Scientist: The target is the UPF0102 protein UT39_C0006G0036 from Candidatus Woesebacteria. The site centers on its C-terminal strand and a nearby helix, and the binder is a 79-residue minibinder.

Target sequence: MKKNSSDKGKVGESYASLLLKKNGYKIVNKNFRSRFGEIDIVAEKDGYTYFCEVKTRWGVSFGHPEEAVNKLKLDKIKKTIDYYLQQKSGSYTSARILVIAQIINNGSLAYQKLIIVD

Starting binder: MKLEDRVKAKFEKSGRLTIQLTGKNGITEIEYPIPKEKVSKEVLREFLRRHASFAINLLGATEDEVVEVMSKAAKEALK

This is the structural model for those sequences.
Amino acid sequence: MKKNSSDKGKVGESYASLLLKKNGYKIVNKNFRSRFGEIDIVAEKDGYTYFCEVKTRWGVSFGHPEEAVNKLKLDKIKKTIDYYLQQKSGSYTSARILVIAQIINNGSLAYQKLIIVD
Amino acid sequence: MKLEDRVKAKFEKSGRLTIQLTGKNGITEIEYPIPKEKVSKEVLREFLRRHASFAINLLGATEDEVVEVMSKAAKEALK
Repeated sequence: MKKNSSDKGKVGESYASLLLKKNGYKIVNKNFRSRFGEIDIVAEKDGYTYFCEVKTRWGVSFGHPEEAVNKLKLDKIKKTIDYYLQQKSGSYTSARILVIAQIINNGSLAYQKLIIVD
Repeated sequence: MKLEDRVKAKFEKSGRLTIQLTGKNGITEIEYPIPKEKVSKEVLREFLRRHASFAINLLGATEDEVVEVMSKAAKEALK
């Protein structure tokens, strides 16, 4: 039985969250939404705030997950980050953007790529 | 498996460095915003420190060991 798109999104986010937690990140927000866009995961470590976009493909019939991230998407993410930081306290926080690209095959993680954006 | 066997490098079409890490549960790649003409041990160390040591934690090695292995892998990829 195929999982619906909502279940697939939760599975992909769970793998990304586990990667972050195993590496000492504290997940502070999930699915943050604004008028400018959405952030899948917001995490903190060592005084930095990481804004994570999770892209998941299922099986090999879809293109590479990392190719779904483009400049227009990044611009929306940056606007959403600015909104988030304004709401949080106005204090300085060094912000980073991560793209976590994944392939899930037969219910298990087959490939994971972390893209560190400038 | 030895540390150096767990680390491979490639350069993307954009020229950016990607490090491929082989672990117990599969392969993880990390794409750094480092163009091939700027790869050096100093630059690698800076990015390892800035990005919370994903490669260090995934490899379970010291910063110096990771910098060395990544530098060697990047040089091999330029061939």

How do they meet?

Colleague: Every structure and binding effect here is a computed estimate, not a measurement. The binder's third strand pairs with the target's strand through the backbones of binder Glu29 and Glu31, while its first helix lays Phe54 against target Asn23, Tyr25 and Leu114.

Scientist: I'm thinking about E29Q/E31F for the binder. Worth it?

Colleague: Glu29 hydrogen-bonds to target Tyr111 and rests on Lys113, while Glu31 forms a salt bridge with that lysine and touches Ile115. Probably not: predicted binding falls sharply, and no reliable complex emerges. Removing both negative charges beside Lys113 may be why.

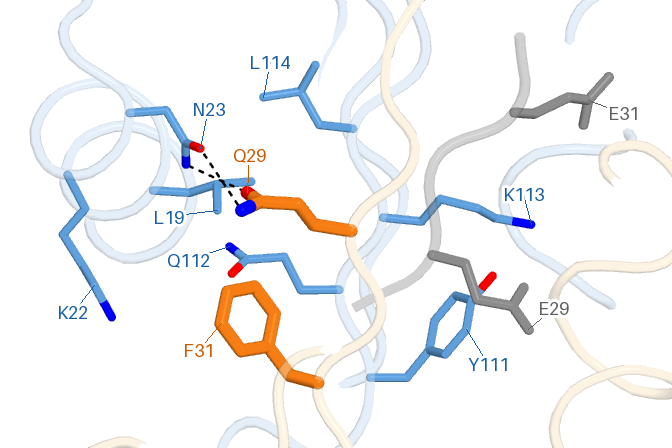
E29Q/E31F, with old side chains gray, new ones orange and target residues, including Tyr111 and Lys113, blue. Here and below, any dashes link polar atoms that lie close in one sampled model; a bond that most other predictions lack is treated as absent in the text.

Scientist: Would Q20R/V39I tighten or loosen the grip?

Colleague: Gln20, in the second strand, and Val39, in a loop, make no lasting target contact. The pair is predicted to loosen it. Neither replacement reaches the target, and binder Phe54 leaves target Tyr25, so the effect is presumably indirect.

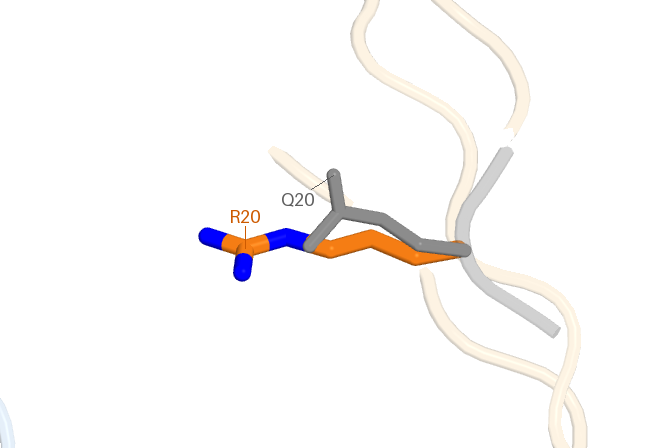
Q20R, with no target residue near enough to show.

Scientist: Does N57L retain less affinity than the running best, still the starting design?

Colleague: Asn57, in the first helix, grazes target Asn23. Yes, far less is predicted. Leucine finds no partner, and binder Phe54 loses target Tyr25 and Leu114, though binder Arg50 gains a hydrogen bond to target Lys45. A polar side chain here may help seat the helix.

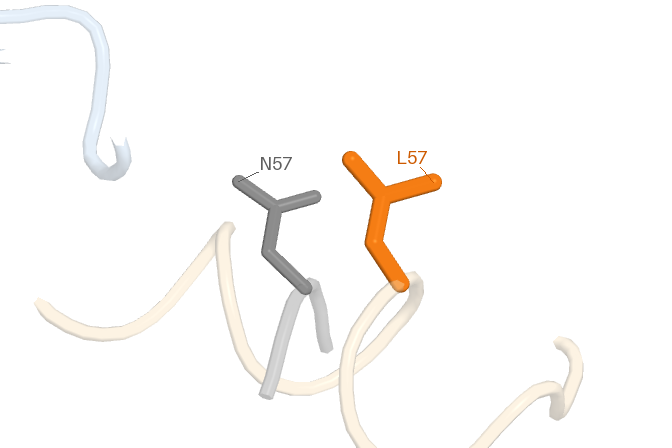
N57L, with the old binder overlaid on the new pose and no target residue nearby.

Scientist: What's the effect of I30K/A52M?

Colleague: Ile30, in the third strand, brushes target Leu114 and Ile116, while helix residue Ala52 has no steady contact. Negative, strongly so in the prediction, with no convincing bound arrangement. Lysine may suit those hydrophobic neighbors poorly, or methionine may crowd the binder's fold.

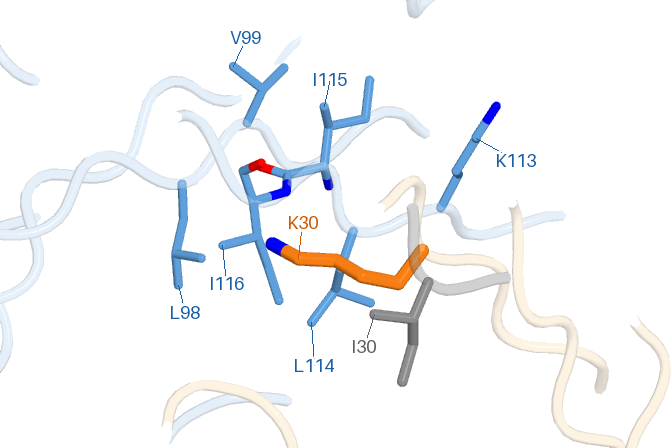
I30K overlaid on the earlier pose, near target Leu98, Leu114 and Ile116.

Scientist: Is K10R/H51Y worth making?

Colleague: Lys10, in the first strand, has no regular partner, and His51, in the helix, lies against target Ile116. Probably, yes: a gain is predicted, making this the running best. Tyr51 keeps Ile116 and adds target Arg96, while Arg10 sits near the like charge of target Lys113. The larger ring seems the likelier help, but the mutations aren't separated.

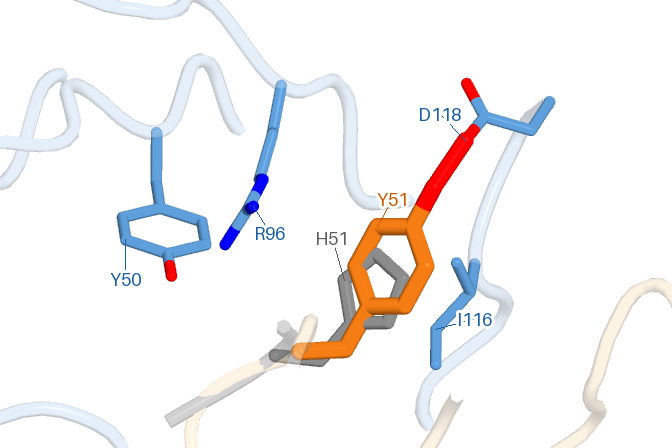
H51Y beside target Tyr50, Arg96, Ile116 and Asp118.

Scientist: Would E31F/F54L tighten or loosen that grip?

Colleague: Glu31 has its salt bridge to target Lys113, and Phe54 covers target Asn23, Tyr25 and Leu114. Loosen it greatly, the predictions say, and the binder has no dependable placement. Losing the charge pair, the aromatic packing or both could explain it.

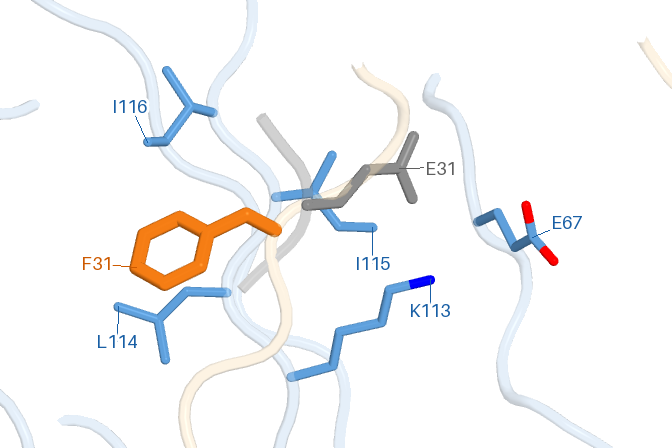
E31F overlaid on the earlier pose, near target Glu67, Lys113 and Ile115.

Scientist: Does the Y51W/L58H mutant retain less affinity than the running best?

Colleague: Both are helix positions: Tyr51 touches target Arg96 and Ile116, and Leu58 makes no sustained contact. Yes, much less is expected, and the complex is uncertain. Tryptophan may be too bulky, or histidine may disturb the binder's own packing.

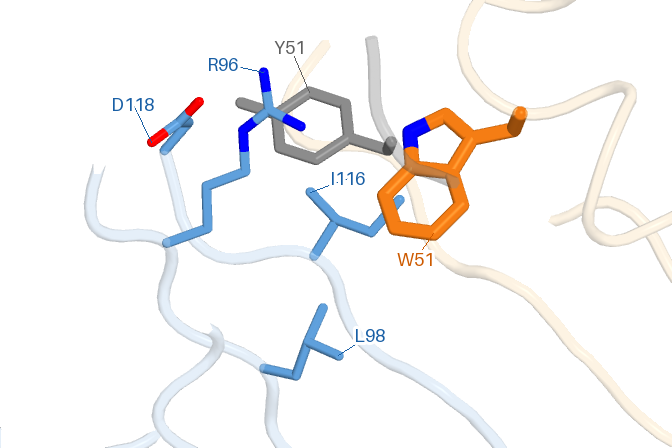
Y51W overlaid on the earlier pose, near target Arg96, Leu98 and Ile116.

Scientist: What does G26L/E37D do?

Colleague: Gly26 and Glu37 are loop residues without steady target contacts. Positive, by prediction, and both mutations join the running best. Leu26 nestles against target Leu109, Ala110 and Tyr111, and binder Ile27 gains a backbone hydrogen bond with Ala110 and packing on Tyr111. Some packing by binder Tyr32, Tyr51 and Phe54 is lost. Asp37 stays unengaged, so the longer interface around Leu26 is the plausible cause, though it isn't isolated.

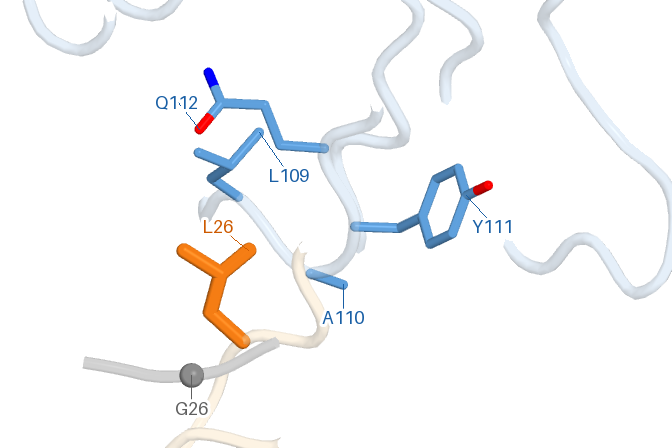
G26L beside target Leu109, Ala110, Tyr111 and Gln112.

Scientist: How about S53A/F54L in the helix? Worth it?

Colleague: Ser53 hydrogen-bonds to target Asn23, and Phe54 now lies against target Leu19, Lys22 and Asn23. Not for binding: little change is expected, so the running best stays. Ala53 only skims Asn23, and Leu54 packs against Asn23 alone. Binder Tyr32 regains target Ile116, which may compensate.

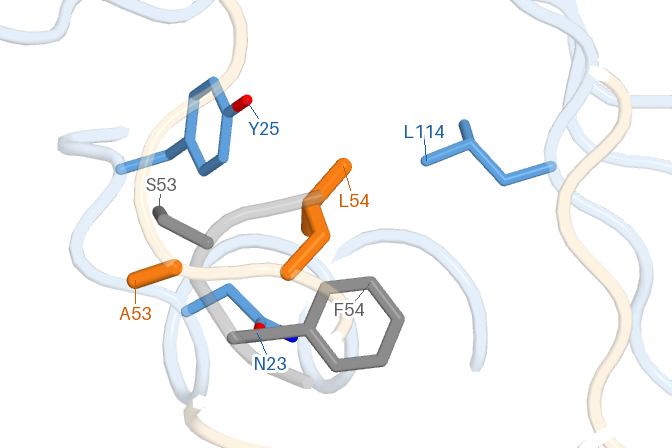
S53A/F54L near target Asn23, Tyr25 and Leu114, with the old binder overlaid on the new pose.

Scientist: Would T28P/F54L tighten or loosen the hold?

Colleague: Thr28, in the third strand, lightly touches target Gln112, and Phe54 sits on the target's helix. The modelled hold loosens drastically, with no trustworthy pose. Since F54L is tolerated alongside S53A, suspicion falls on proline, which lacks a backbone NH and tends to distort strands.

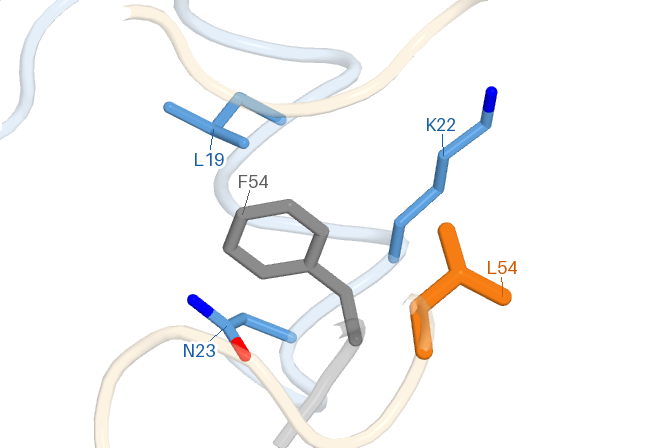
F54L overlaid on the earlier pose, near target Leu19, Lys22 and Asn23.

Scientist: Does K41E retain less affinity than the running best?

Colleague: Lys41 is in the first helix, with no stable target contact. No, it's predicted to hold more, and it becomes the running best. Glu41 makes no contact either, but binder Ile30 and Tyr32 now pack against target Ile116, and binder Arg50 against target Arg96. Some backbone hydrogen bonds to target Lys45 and Asn23 go. The charge reversal may subtly reseat the helix, but the contacts don't show how.

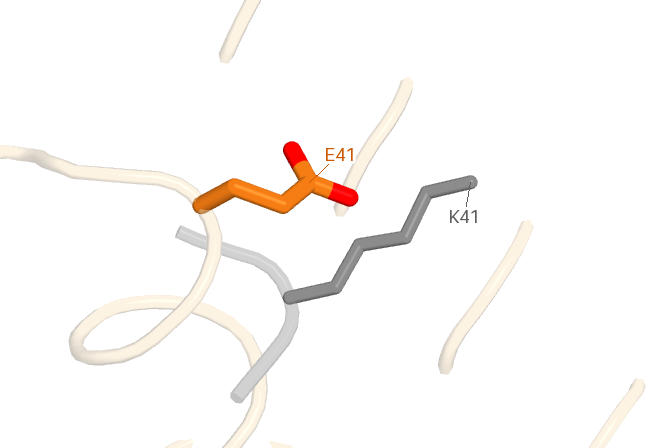
K41E, with the old binder overlaid on the new pose and no target residue in range.

Scientist: What's the effect of E29R/F54R?

Colleague: Glu29 engages target Tyr111 and Lys113, and Phe54 now spans target Leu19, Asn23, Tyr25 and Leu114. Negative: the computed loss is large, and no clear binding mode remains. One arginine could repel Lys113, while the other would bring charge into a largely hydrophobic patch.

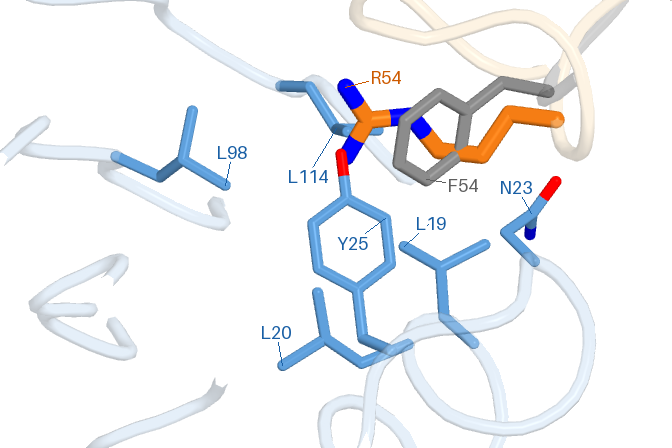
F54R overlaid on the earlier pose, among target Leu19, Asn23, Tyr25 and Leu114.

Scientist: Is L26F/E29F worth a try?

Colleague: Leu26 covers target Leu109 through Tyr111, and Glu29 hydrogen-bonds to that tyrosine. Probably not, as binding is predicted to fall steeply. Phe26 keeps only Leu109. Phe29 preserves the packing and strand pairing but loses the side-chain hydrogen bond, and binder Ile27 loses its hold on target Tyr111 and Gln112. The rings may be too bulky for this end of the interface.

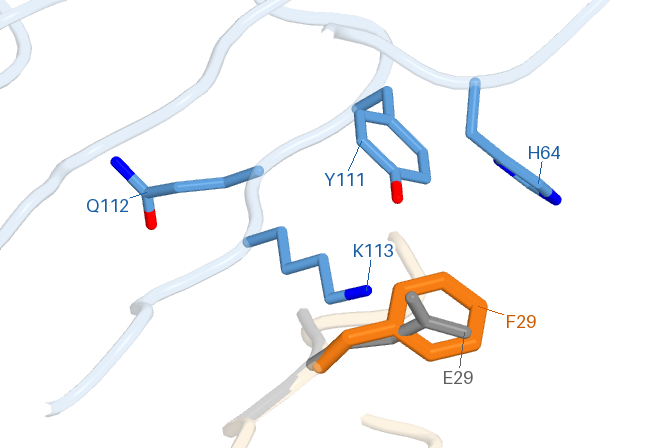
E29F beside target His64, Tyr111, Gln112 and Lys113.

Scientist: Would R16F tighten or loosen the grip?

Colleague: Arg16, in the second strand, hydrogen-bonds to the backbone of target Ile116. Loosen it, according to the prediction. Phe16 merely grazes target Asp118, and the binder's third strand loses packing against target Lys113 and Ile116, although its helix gains hydrogen bonds. Arginine probably pins the target's acidic end as phenylalanine cannot.

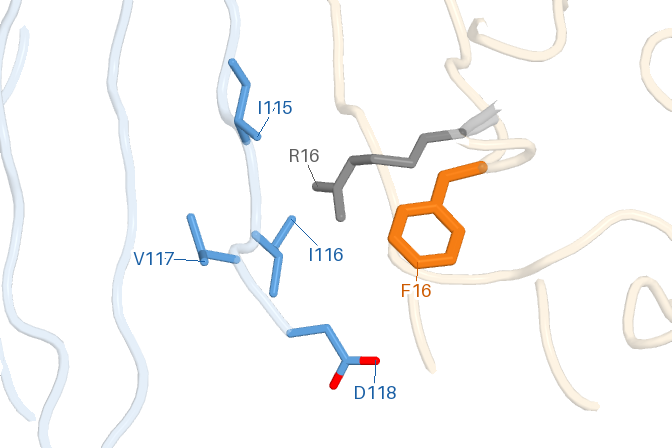
R16F beside target Ile115 through Asp118.

Scientist: Does L26F/N57T retain less affinity than the running best?

Colleague: Leu26 has its patch at target Leu109 through Tyr111, and Asn57 now hydrogen-bonds to target Asn23 and the Lys22 backbone. Yes, less is predicted. Phe26 touches only Ala110, and Thr57 has no steady partner. Either could contribute, and in both mutants carrying it, Phe26 covers less than leucine does.

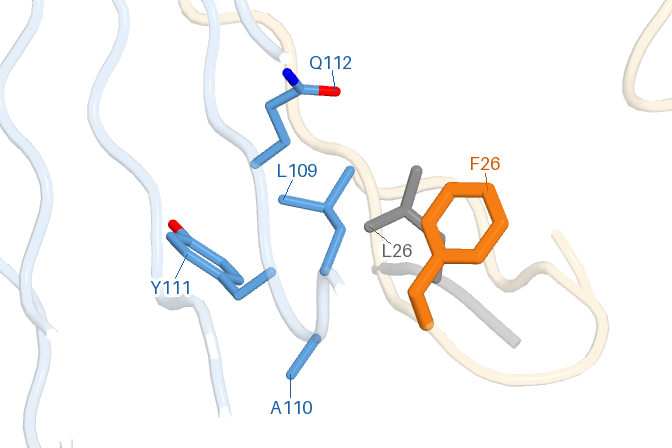
L26F beside target Leu109 through Gln112.

Scientist: And N57E alone?

Colleague: That replaces the amide bonded to target Lys22 and Asn23. Negative, as modelled. Glu57 loses both contacts, with no changes elsewhere. Asparagine can donate a hydrogen bond to a backbone carbonyl, which charged glutamate cannot. Since leucine and threonine also disengage, both the amide and its reach probably matter.

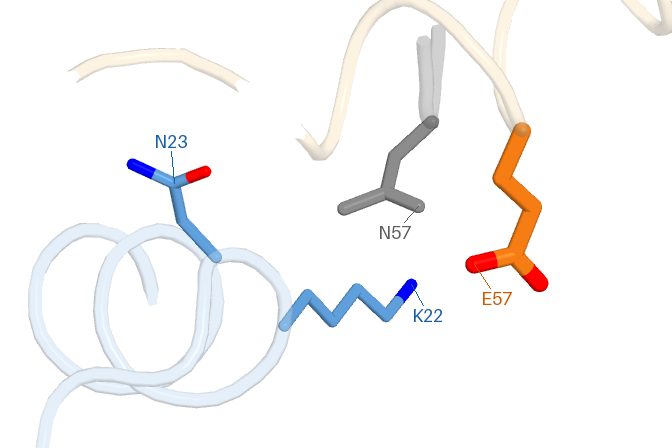
N57E beside target Lys22 and Asn23.

Scientist: I'm considering I30L/P33F. Worth it?

Colleague: Ile30 rests on target Ile116, and Pro33, in the following loop, on Ile116 and Asp118. Probably not: weaker binding is expected. Leu30 shifts to target Leu114 and Phe33 loses contact. Binder Arg16 loses its hydrogen bond, and binder Glu29 takes over Glu12's salt bridge to target Lys113. Compact proline may fit this corner better, though either mutation could be responsible.

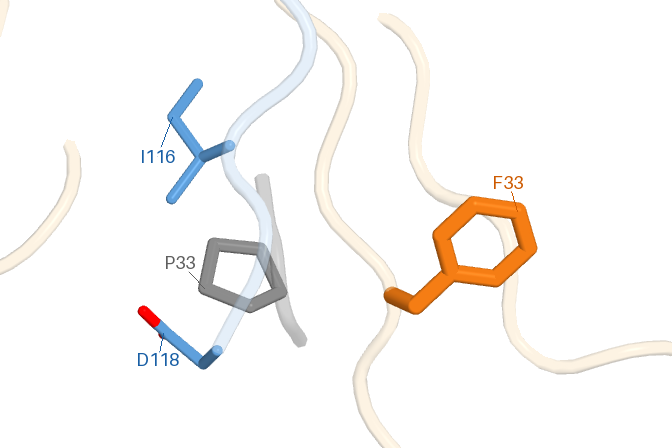
P33F near target Ile116 and Asp118.

Scientist: Would I27Q tighten or loosen the grip?

Colleague: Ile27, in the third strand, pairs its backbone with target Ala110 and Gln112 and leans on Tyr111. It's predicted to loosen. Gln27 keeps the backbone bonds but loses Tyr111, and packing against target Ile116 and Arg96 thins despite new hydrogen bonds from the binder's helix. Hydrophobic contact with the tyrosine seems to add something beyond strand pairing.

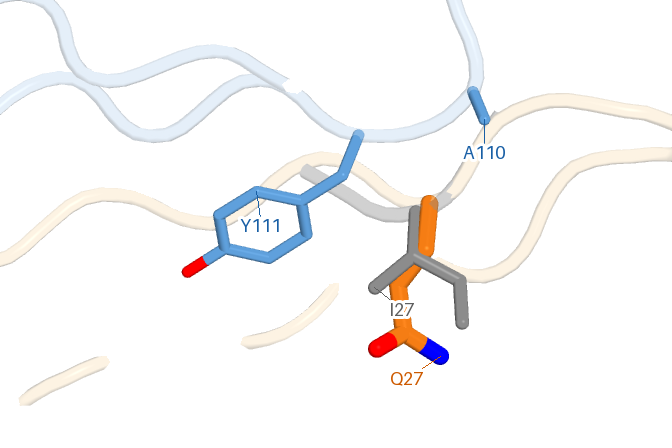
I27Q beside target Ala110 and Tyr111.

Scientist: Which design comes out best overall?

Colleague: The one carrying K10R/G26L/E37D/K41E/H51Y. It's predicted to bind far better than the start, with a confidently modelled interface.

Its sequence: MKLEDRVKARFEKSGRLTIQLTGKNLITEIEYPIPKDKVSEEVLREFLRRYASFAINLLGATEDEVVEVMSKAAKEALK

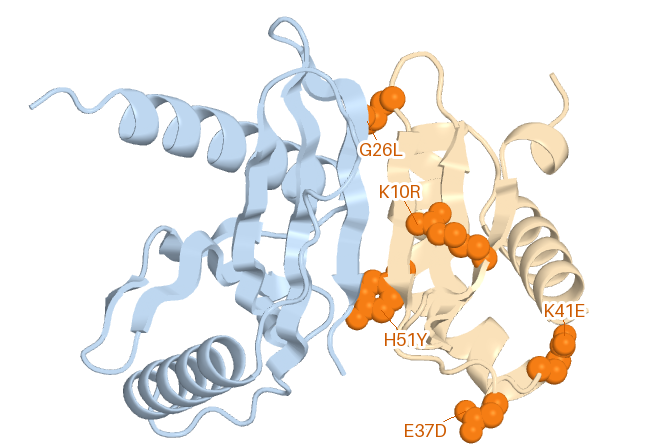
The final complex, with the target pale blue, the binder pale orange and side chains that differ from the start as orange spheres.

Scientist: So what does this target want from a binder?

Colleague: The predictions favor a strand paired along target Ala110 to Ile116, through the backbones of binder residues 27, 29 and 31. At one end, they favor aliphatic Leu26 and Ile27 against target Tyr111. In the middle, they favor acidic Glu12, Glu29 and Glu31 around target Lys113. At the other end, binder Ile30, Tyr32, Pro33 and Tyr51 surround target Ile116, while Arg16 bonds to its backbone.

On the binder's helix, they favor a hydrophobic residue at 54, Asn57's amide facing target Lys22 and Asn23, and glutamate over lysine at 41, away from the interface.

They disfavor phenylalanine at 16, glutamine at 27, and leucine or glutamate at 57. With less certainty, because the mutations come in pairs, they also argue against proline within the pairing strand, phenylalanine at 26, 29, 31 or 33, and positive charge at 29, 30 or 54.